# Side-chain swaps in a minibinder against a VapC toxin

The surface this binder covers is a patch of helices and connecting loops, with a little strand, on a type II toxin-antitoxin system VapC family toxin from Actinomycetes. All structures and outcomes here were computed, and none was tested by experiment.

Target sequence: MSSVLLDTHVVLWLATSPERVPPNLTASLTKAEHLFVSPVSAFELAQKARFGRLPQAEAVLARWGELLERMIATELPLTGSEMLHAGSLRWEHRDPFDRLIVAQAQLFGLTVATKDEAIRGFGAVSCEAWE

Starting binder, 85 residues: DARDVIDELIEELEELELEARGDAPAYIFEFFPLLRALRRFESNDGSEEDVEELIELVQDVIEDFRDGRVFSEDDAERIREAIED

The predicted pose of the binder on its target:
């Protein structure tokens, strides 16, 4: 039974546009022994909200702790070792948020819930089926 | 038995889920936690007494939803606490 790390857009969509998350994925997430969320996602959402590119992110950020409690999800720690691992990935993808998500998933042995084709195609982590 | 009742509640929640998806606050603050609680109990074989309390609470919430009532923050919190026992 895999433990699952939610990519940023999954956290956002569950809170704001749940119809964008496939029903079979939702079923898997509700069954997961452990759900995890990364502080990287909080930072990414805050940055996008500040630039005005994701106005619904402000609602998620305002209730961040409550949202994690309602999902029965745990926020991962974020350490220098994870930063080093992310920066050292032999991956041409330059997005630092995606690299950190992948790095944390590898270090904690987690499956990633994501629609991001760069992460899914990299092959370094298992991903939940997007269906 | 309790597992059969849990399966039936999951099916009822899955039927309502499509409607609830159109109301994001109700979905993430009410339906997602209920489904997750029931499915984790199904996987972990909780005590019969704890399961009965969860079942009753979920049935009350489902009945309120079908009557057009808005789920309360208190209902969701009580379900979460019952699961943690």
């Amino acid at each position: 039974m895999s433990s699952v790390l939610l990519d940023t857009h999954v956290v956002l969509w569950l809170a704001t546009s749940p119809e964008r998350v496939p029903p079979n994925l939702t079923a898997s997430l509700t069954k997961a022994e452990h759900l995890f969320v990364s502080p990287v996602s909080a930072f990414e959402l805050a940055q996008k909200a500040r630039f005005g590119r994701l106005p619904q992110a402000e609602a998620v950020l305002a209730r961040w702790g409550e949202l994690l409690e309602r999902m029965i999800a745990t926020e991962l720690p974020l350490t220098g070792s994870e930063m080093l691992h992310a920066g050292s990935l032999r991956w041409e993808h330059r997005d630092p948020f995606d690299r950190l998500i992948v790095a944390q998933a590898q270090l904690f042995g987690l499956t990633v819930a994501t629609k991001d084709e760069a992460i899914r195609g990299f092959g370094a982590v298992s991903c939940e089926a997007w269906e | 038995d309790a597992r059969d009742v849990i399966d039936e509640l999951i099916e009822e929640l899955e039927e309502l889920e499509l409607e609830a998806r159109g109301d994001a606050p109700a979905y993430i603050f009410e339906f997602f936690p209920l489904l997750r609680a029931l499915r984790r109990f199904e996987s972990n074989d909780g005590s019969e007494e704890d399961v009965e309390e969860l079942i009753e609470l979920v049935q009350d919430v489902i009945e309120d939803f079908r009557d057009g009532r808005v789920f309360s923050e208190d209902d969701a919190e009580r379900i979460r606490e019952a699961i943690e026992d």

Every swap was in the binder, and each mutant was built on, and compared with, the best design so far. At first that was the starting design, which could not be placed on the target with confidence.

## Arg21→Tyr + Arg39→Met

Arg21→Tyr + Arg39→Met was predicted to destabilize binding. It replaced positive charges in helices 1 and 2 with neutral side chains, and the binder still lacked a reliable pose.

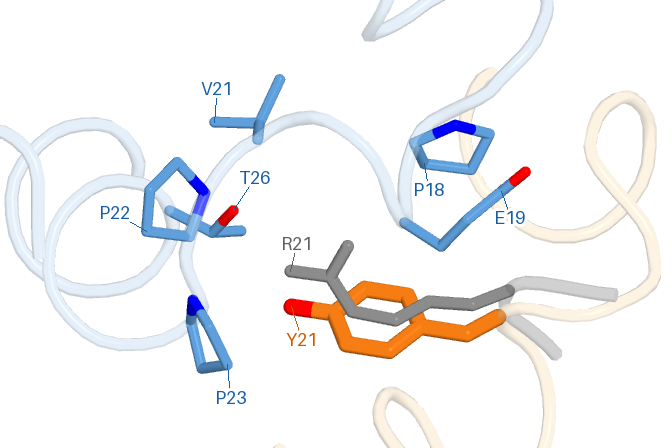
Arg21→Tyr near target Glu19, Pro23 and Thr26, with the old side chain gray, the new one orange and target residues blue. These views use one predicted model apiece and draw its polar contacts as dashes; only those that persist from model to model count as bonds in the text.

## Glu30→Arg + Glu73→Leu

With Glu30→Arg + Glu73→Leu installed, the binder was predicted to be equivalent. Reversing a charge in helix 2 and removing one in helix 4 left its placement uncertain.

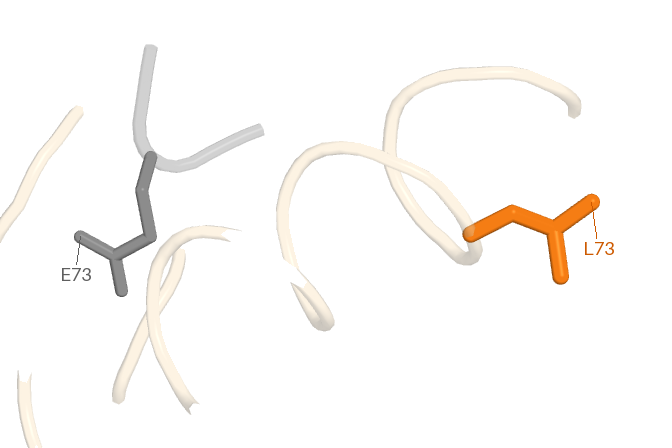
Glu73→Leu, with the old binder overlaid on the new pose and no target residue close enough to draw.

## Arg21→Val + Phe29→Tyr

Arg21→Val + Phe29→Tyr did not appreciably alter the predicted association. A small branched side chain in helix 1 and an added hydroxyl in helix 2 gave no defined interface.

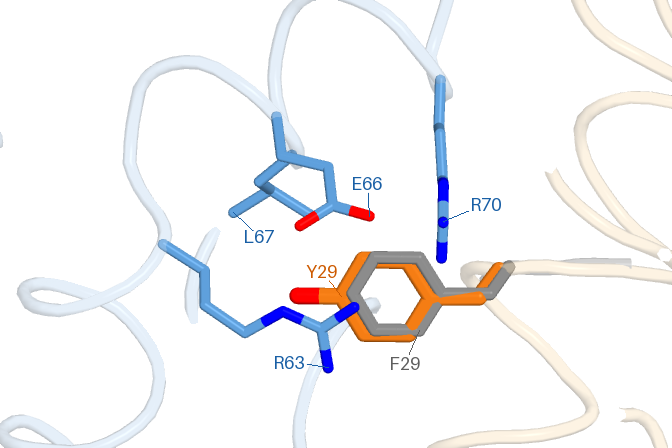
Phe29→Tyr near target Arg63, Glu66, Leu67 and Arg70.

## Arg21→Trp + Asn44→Tyr

For Arg21→Trp + Asn44→Tyr, the computed verdict was destabilizing. Large rings, here in helix 1 and a loop, offer plenty of surface to bury, but no convincing pose emerged.

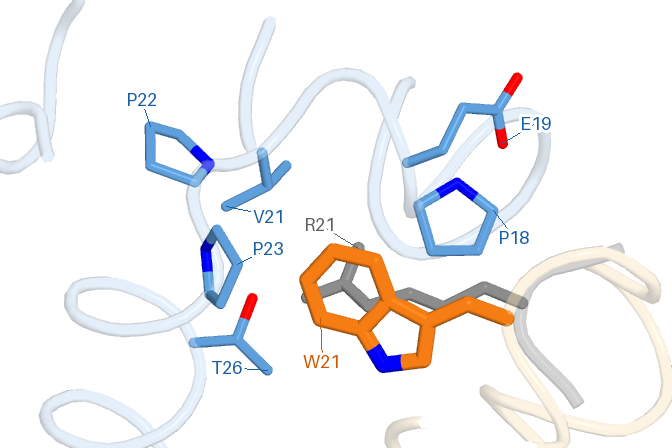
Arg21→Trp near target Glu19, Pro23 and Thr26.

## Ala24→Leu + Arg39→Leu

Carrying Ala24→Leu + Arg39→Leu, the binder was expected to be inferior. The leucines made a loop and helix 2 greasier without settling it on the target.

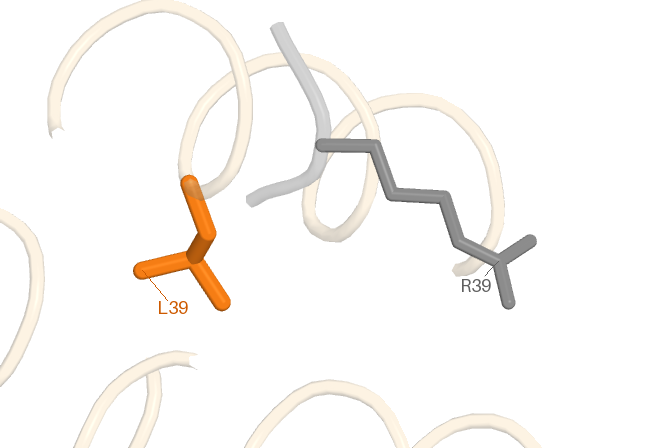
Ala24→Leu's partner swap, Arg39→Leu, with the old binder overlaid on the new pose and no target residue within drawing range.

## Glu17→Leu + Ala24→Met

Glu17→Leu + Ala24→Met weakened the predicted association. Both added nonpolar surface, in helix 1 and the following loop, but there were no trustworthy contacts to explain the decline.

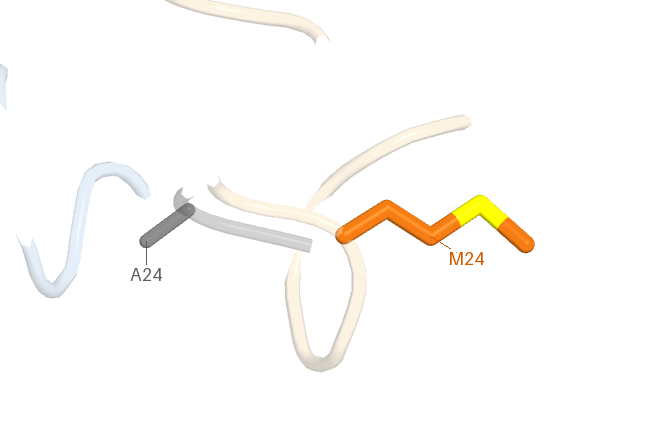
Ala24→Met, with the old binder superposed on the new pose and no target residue near enough to show.

## Arg36→Phe + Arg80→Glu

Arg36→Phe + Arg80→Glu came out as destabilizing in the model. Losing arginines from helices 2 and 4 made an acidic binder more negative, and its position remained unresolved.

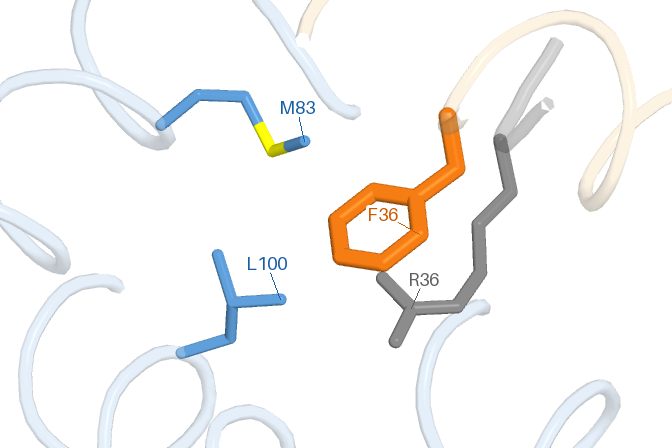
Arg36→Phe near target Met83 and Leu100, with the old binder overlaid on the new pose.

## Arg21→Met + Arg80→Tyr

With Arg21→Met + Arg80→Tyr in place, predicted binding was about the same. These swaps in helices 1 and 4 kept bulk while removing charge, again without a dependable pose.

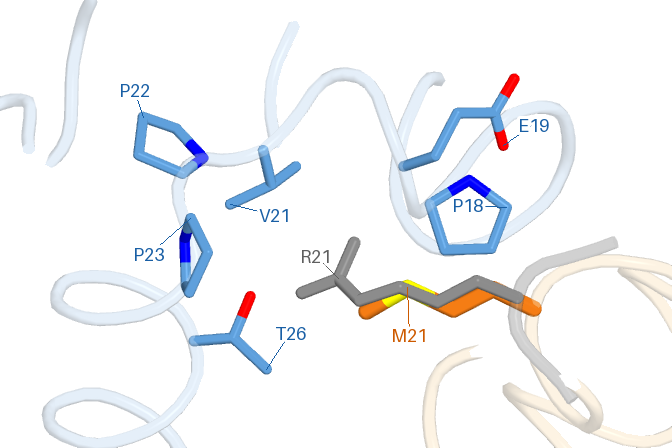
Arg21→Met near target Glu19, Pro23 and Thr26.

## Phe32→Val + Arg40→Lys

Relative to the starting design, Phe32→Val + Arg40→Lys weakened the modelled association. Helix 2 lost an aromatic ring and exchanged one base for another, and docking stayed ambiguous.

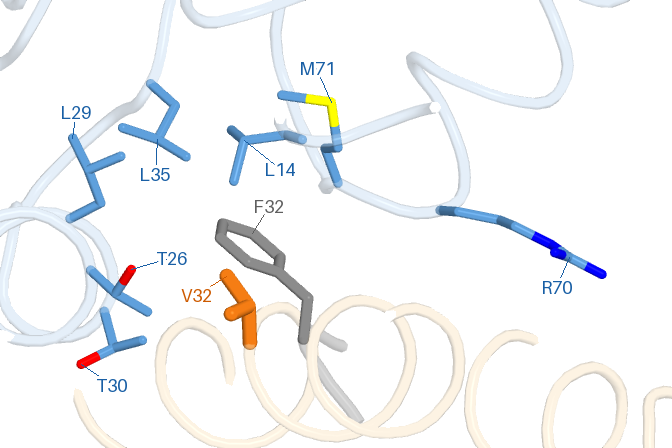
Phe32→Val near target Leu14, Leu29, Thr30 and Met71.

## Arg21→His + Arg39→Phe

Arg21→His + Arg39→Phe was computed to be destabilizing. Rings replaced flexible arginines in helices 1 and 2. Every mutant lacking Arg39 had now fared worse, though each carried a second swap and none had a credible pose.

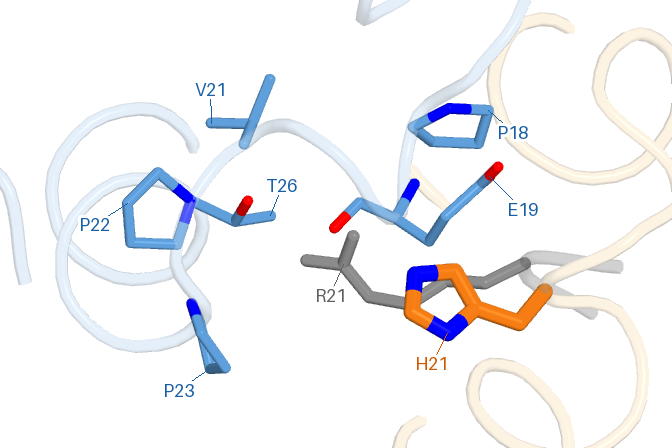
Arg21→His near target Glu19, Pro23 and Thr26.

## Phe32→Tyr + Arg40→Glu

With Phe32→Tyr + Arg40→Glu, the binder was predicted to be poorer. Helix 2 gained a hydroxyl and a reversed charge, but no firm placement. The starting design remained the best design so far.

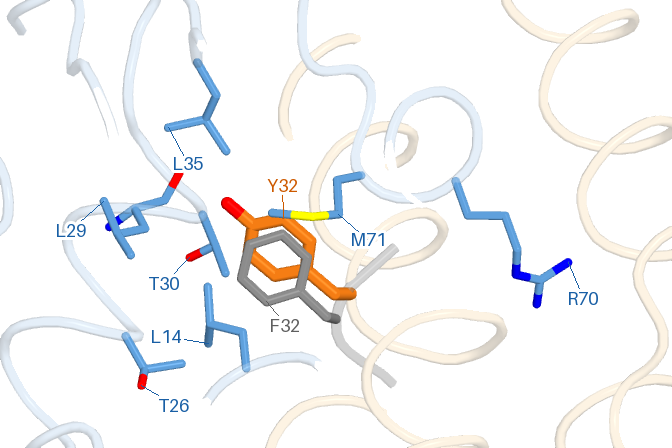
Phe32→Tyr near target Leu14, Leu29, Thr30 and Met71.

## Glu17→Leu + Pro33→Leu

Glu17→Leu + Pro33→Leu greatly strengthened the predicted association, and both swaps were carried forward. The binder now had a confident pose. Leu17, in helix 1, rested against target Thr26, while Leu33, in helix 2, lay against target Arg70 and Met71.

Leucine suits both sites, since the threonine methyl, the methionine and the aliphatic stem of arginine all offer nonpolar surface. Proline also lacks the backbone NH that a helix uses for hydrogen bonding, so replacing it may have regularized helix 2. Leu17 had not helped alongside Met24, which makes Leu33 a tempting explanation, but neither leucine was tested alone.

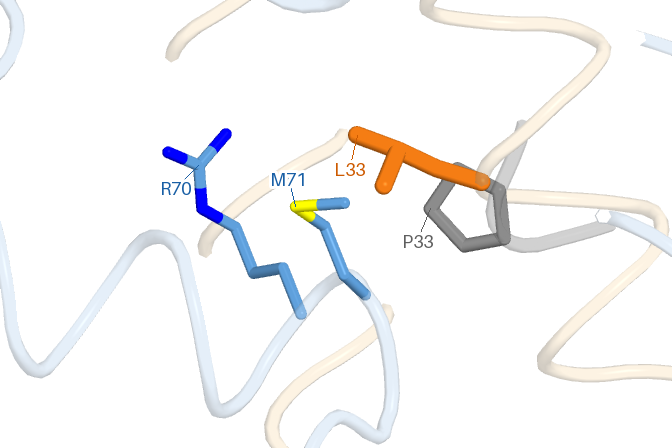
Pro33→Leu beside target Arg70 and Met71.

## Glu14→Phe + Pro25→Gln

Glu14→Phe + Pro25→Gln was predicted to be strongly destabilizing. In helix 1, Glu14 had only grazed target Lys31, whereas Phe14 packed against target Ala27. In helix 2, Pro25 had sat against target Glu19, but Gln25 merely brushed target Pro18 and Glu19.

Elsewhere, binder Leu18 gained contact with target Pro23. Binder Arg21 lost its own contact with that proline, along with its hydrogen bonds to the backbone of target Glu19 and Val21. The new packing apparently could not pay for a looser grip on this stretch, though either swap could have been responsible.

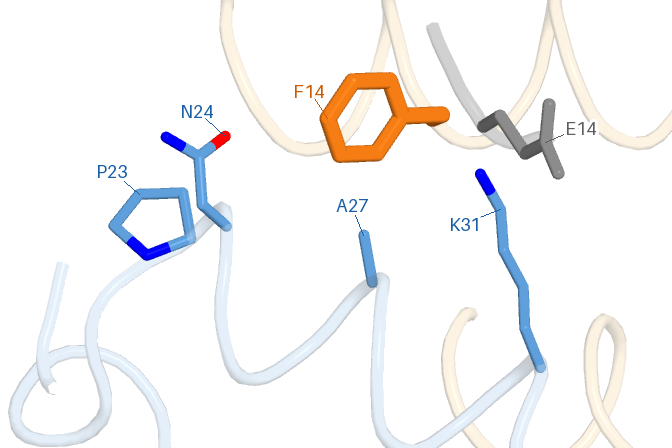
Glu14→Phe near target Pro23, Asn24, Ala27 and Lys31.

## Arg36→Lys + Glu77→Lys

With Arg36→Lys + Glu77→Lys installed, the binder was expected to be far inferior. Arg36, in helix 2, had hydrogen-bonded to the backbone of target Leu29, Ala32, Met71 and Ile72 while lying against target Thr30 and Leu35. Lys36 kept the bonds to Leu29 and Ala32 and the packing on Thr30, but lost the rest. Arginine's broad guanidinium can bridge separate stretches of backbone in a way that lysine's compact amine seldom manages.

In helix 4, Glu77 had formed a salt bridge with target Arg63, albeit close to the like-charged target Glu66. Lys77 made no lasting contact. The lost backbone bonds seem the likelier cause, but the two effects were not separated.

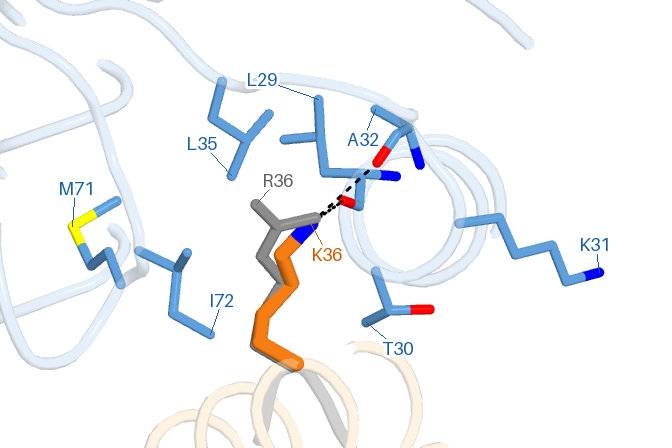
Arg36→Lys among target Leu29, Thr30, Ala32, Leu35, Met71 and Ile72.

## Arg21→Phe + Ala37→Arg

Relative to the best design so far, Arg21→Phe + Ala37→Arg strengthened the predicted association, and both swaps were kept. Phe21, in helix 1, gave up arginine's hydrogen bonds to the backbone of target Glu19 and Val21. It kept the contact with target Pro23 and spread across target Glu19, Pro22 and Thr26 too. Aromatic rings stack well on prolines, so broader packing plausibly outweighed the lost bonds. Earlier rings here had not helped, but those mutants had other partner swaps and no settled pose.

Position 37, in helix 2, only skimmed target Ile72 as either alanine or arginine. Binder Leu18 also gained packing on target Pro23, and binder Glu84 was no longer near the like-charged target Glu69, so the gain cannot be assigned to Phe21 alone.

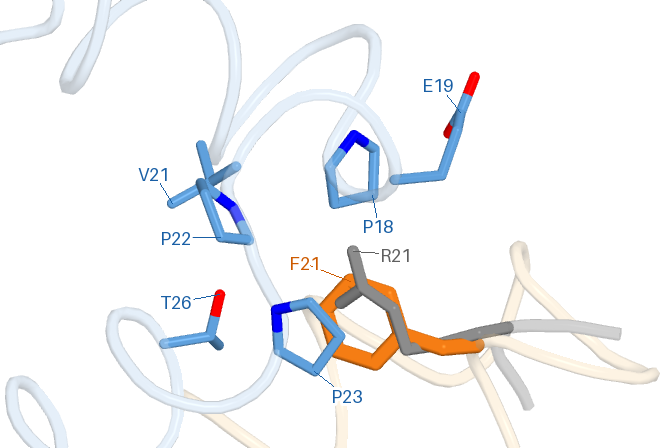
Arg21→Phe beside target Glu19, Pro22, Pro23 and Thr26.

## Ser43→Arg + Glu77→Asp

Ser43→Arg + Glu77→Asp was neutral for predicted binding and was not retained. In helix 2, Arg43 reached target Glu33, where serine had made no stable contact, but it packed without forming a salt bridge. In helix 4, Glu77 had already lost its hold on the target in the best design so far, and Asp77 made no persistent contact either.

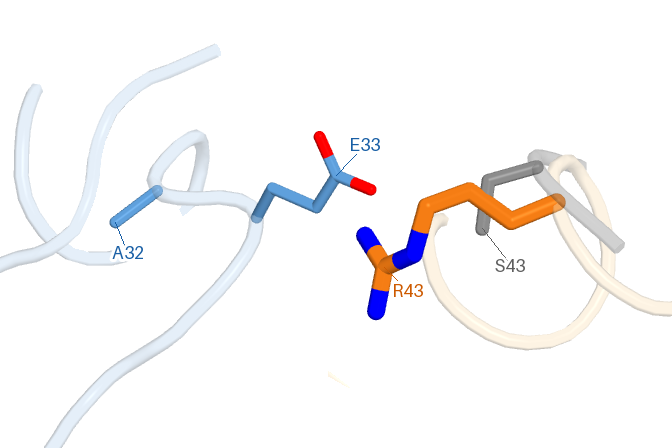
Ser43→Arg near target Ala32 and Glu33.

## Ser43→Arg + Asp74→Ala

With Ser43→Arg + Asp74→Ala, the binder was predicted to be equivalent, so neither swap was adopted. Arg43 again leaned on target Glu33. Position 74, in helix 4, did not engage the target before or after, which probably explains why its charge was dispensable.

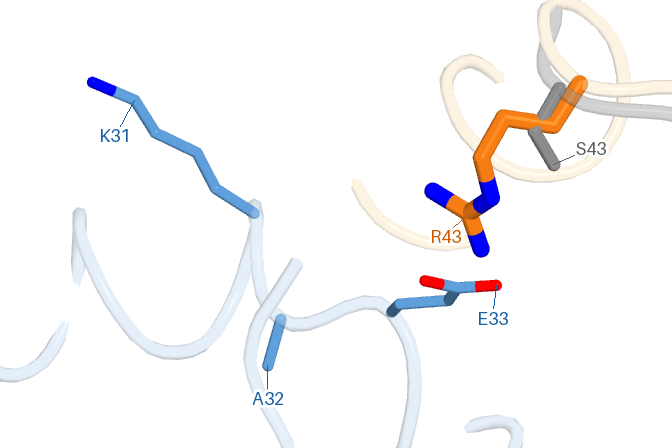
Ser43→Arg near target Lys31, Ala32 and Glu33.

## Asp7→Arg + Ser43→Arg

Asp7→Arg + Ser43→Arg left the modelled association essentially unchanged and was not kept. Position 7, in helix 1, had no sustained target contact with either charge. Arg43 once more touched target Glu33, and its lack of benefit with different partners suggests that this contact was worth little.

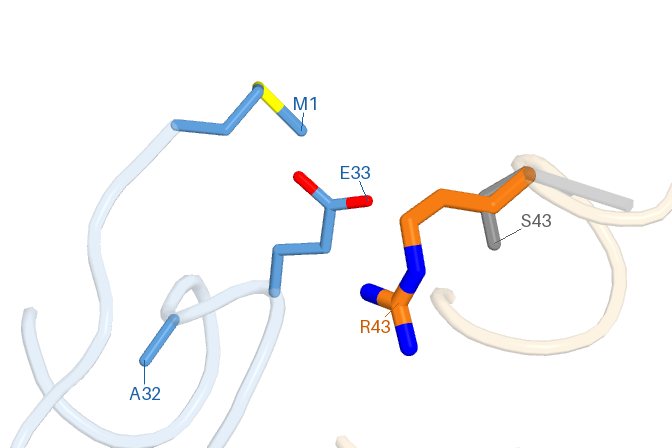
Ser43→Arg near target Met1, Ala32 and Glu33.

## Phe21→Tyr + Arg40→Ala

For Phe21→Tyr + Arg40→Ala, the computed verdict was neutral, and the best design so far stood. Like phenylalanine, Tyr21 covered target Glu19, Pro22 and Pro23. It also packed against target Val21 and bonded to its backbone, and it met target Thr26 with a hydrogen bond in place of packing.

In helix 2, Arg40 had lain against target Ile72, which Ala40 scarcely reached. A gain at one site may have offset a loss at the other, or both may have mattered little.

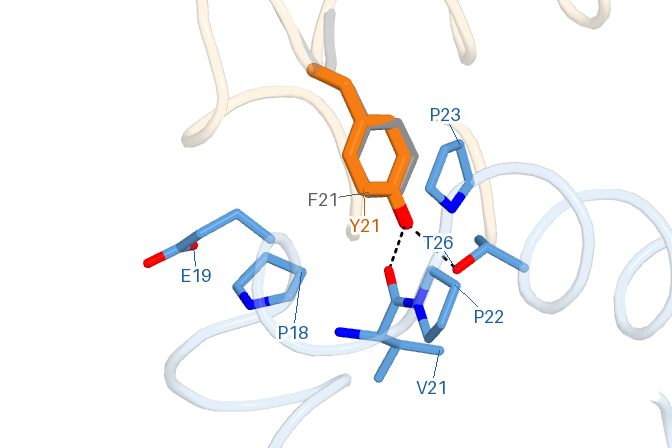
Phe21→Tyr beside target Glu19, Val21, Pro22, Pro23 and Thr26.

## The best design

The best design overall carried Glu17→Leu + Arg21→Phe + Pro33→Leu + Ala37→Arg. It had a confident interface and was predicted to bind far better than the start.

Final sequence: DARDVIDELIEELEELLLEAFGDAPAYIFEFFLLLRRLRRFESNDGSEEDVEELIELVQDVIEDFRDGRVFSEDDAERIREAIED

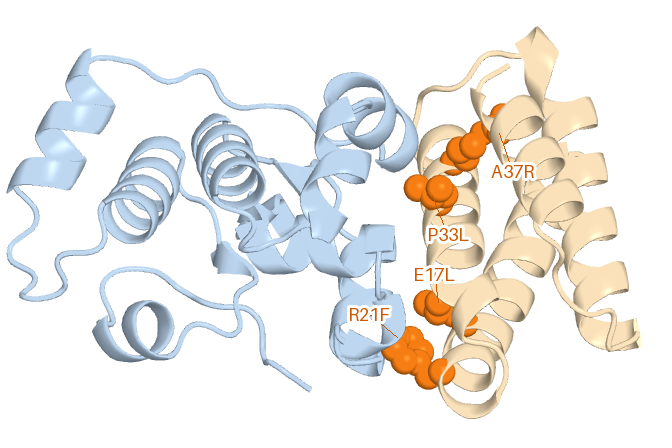
The final complex, with the target pale blue, the binder pale orange and side chains that differ from the start as orange spheres.

## What this target wants

The predictions favor a largely nonpolar face on binder helices 1 and 2. In helix 1, that means leucine at 17 against target Thr26 and Ala27, leucine at 18 against target Pro23, and an aromatic ring at 21 over target Pro22 and Pro23. Phenylalanine served there, and tyrosine appeared compatible.

In helix 2, Ile28 covered target Pro18 and Glu19, while Phe29 and Phe32 both met target Leu14 and Met71. Leu33 lay on target Arg70 and Met71, Leu35 on target Thr30, and Arg40 on target Ile72. The favored polar anchor is arginine at 36, bridging the backbone of target Leu29, Ala32, Met71 and Ile72.

Although swaps always came in pairs, the predictions argue against proline at 33, lysine at 36, and Phe14 together with Gln25. They offer little reward for changes at 7, 43 or 74. Like charges remained close together, with binder Arg39 by target Lys31, binder Arg80 by target Arg70 and binder Glu84 by target Glu66. Both arginines also supplied packing, and whether removing those charges would help the docked design was not tested.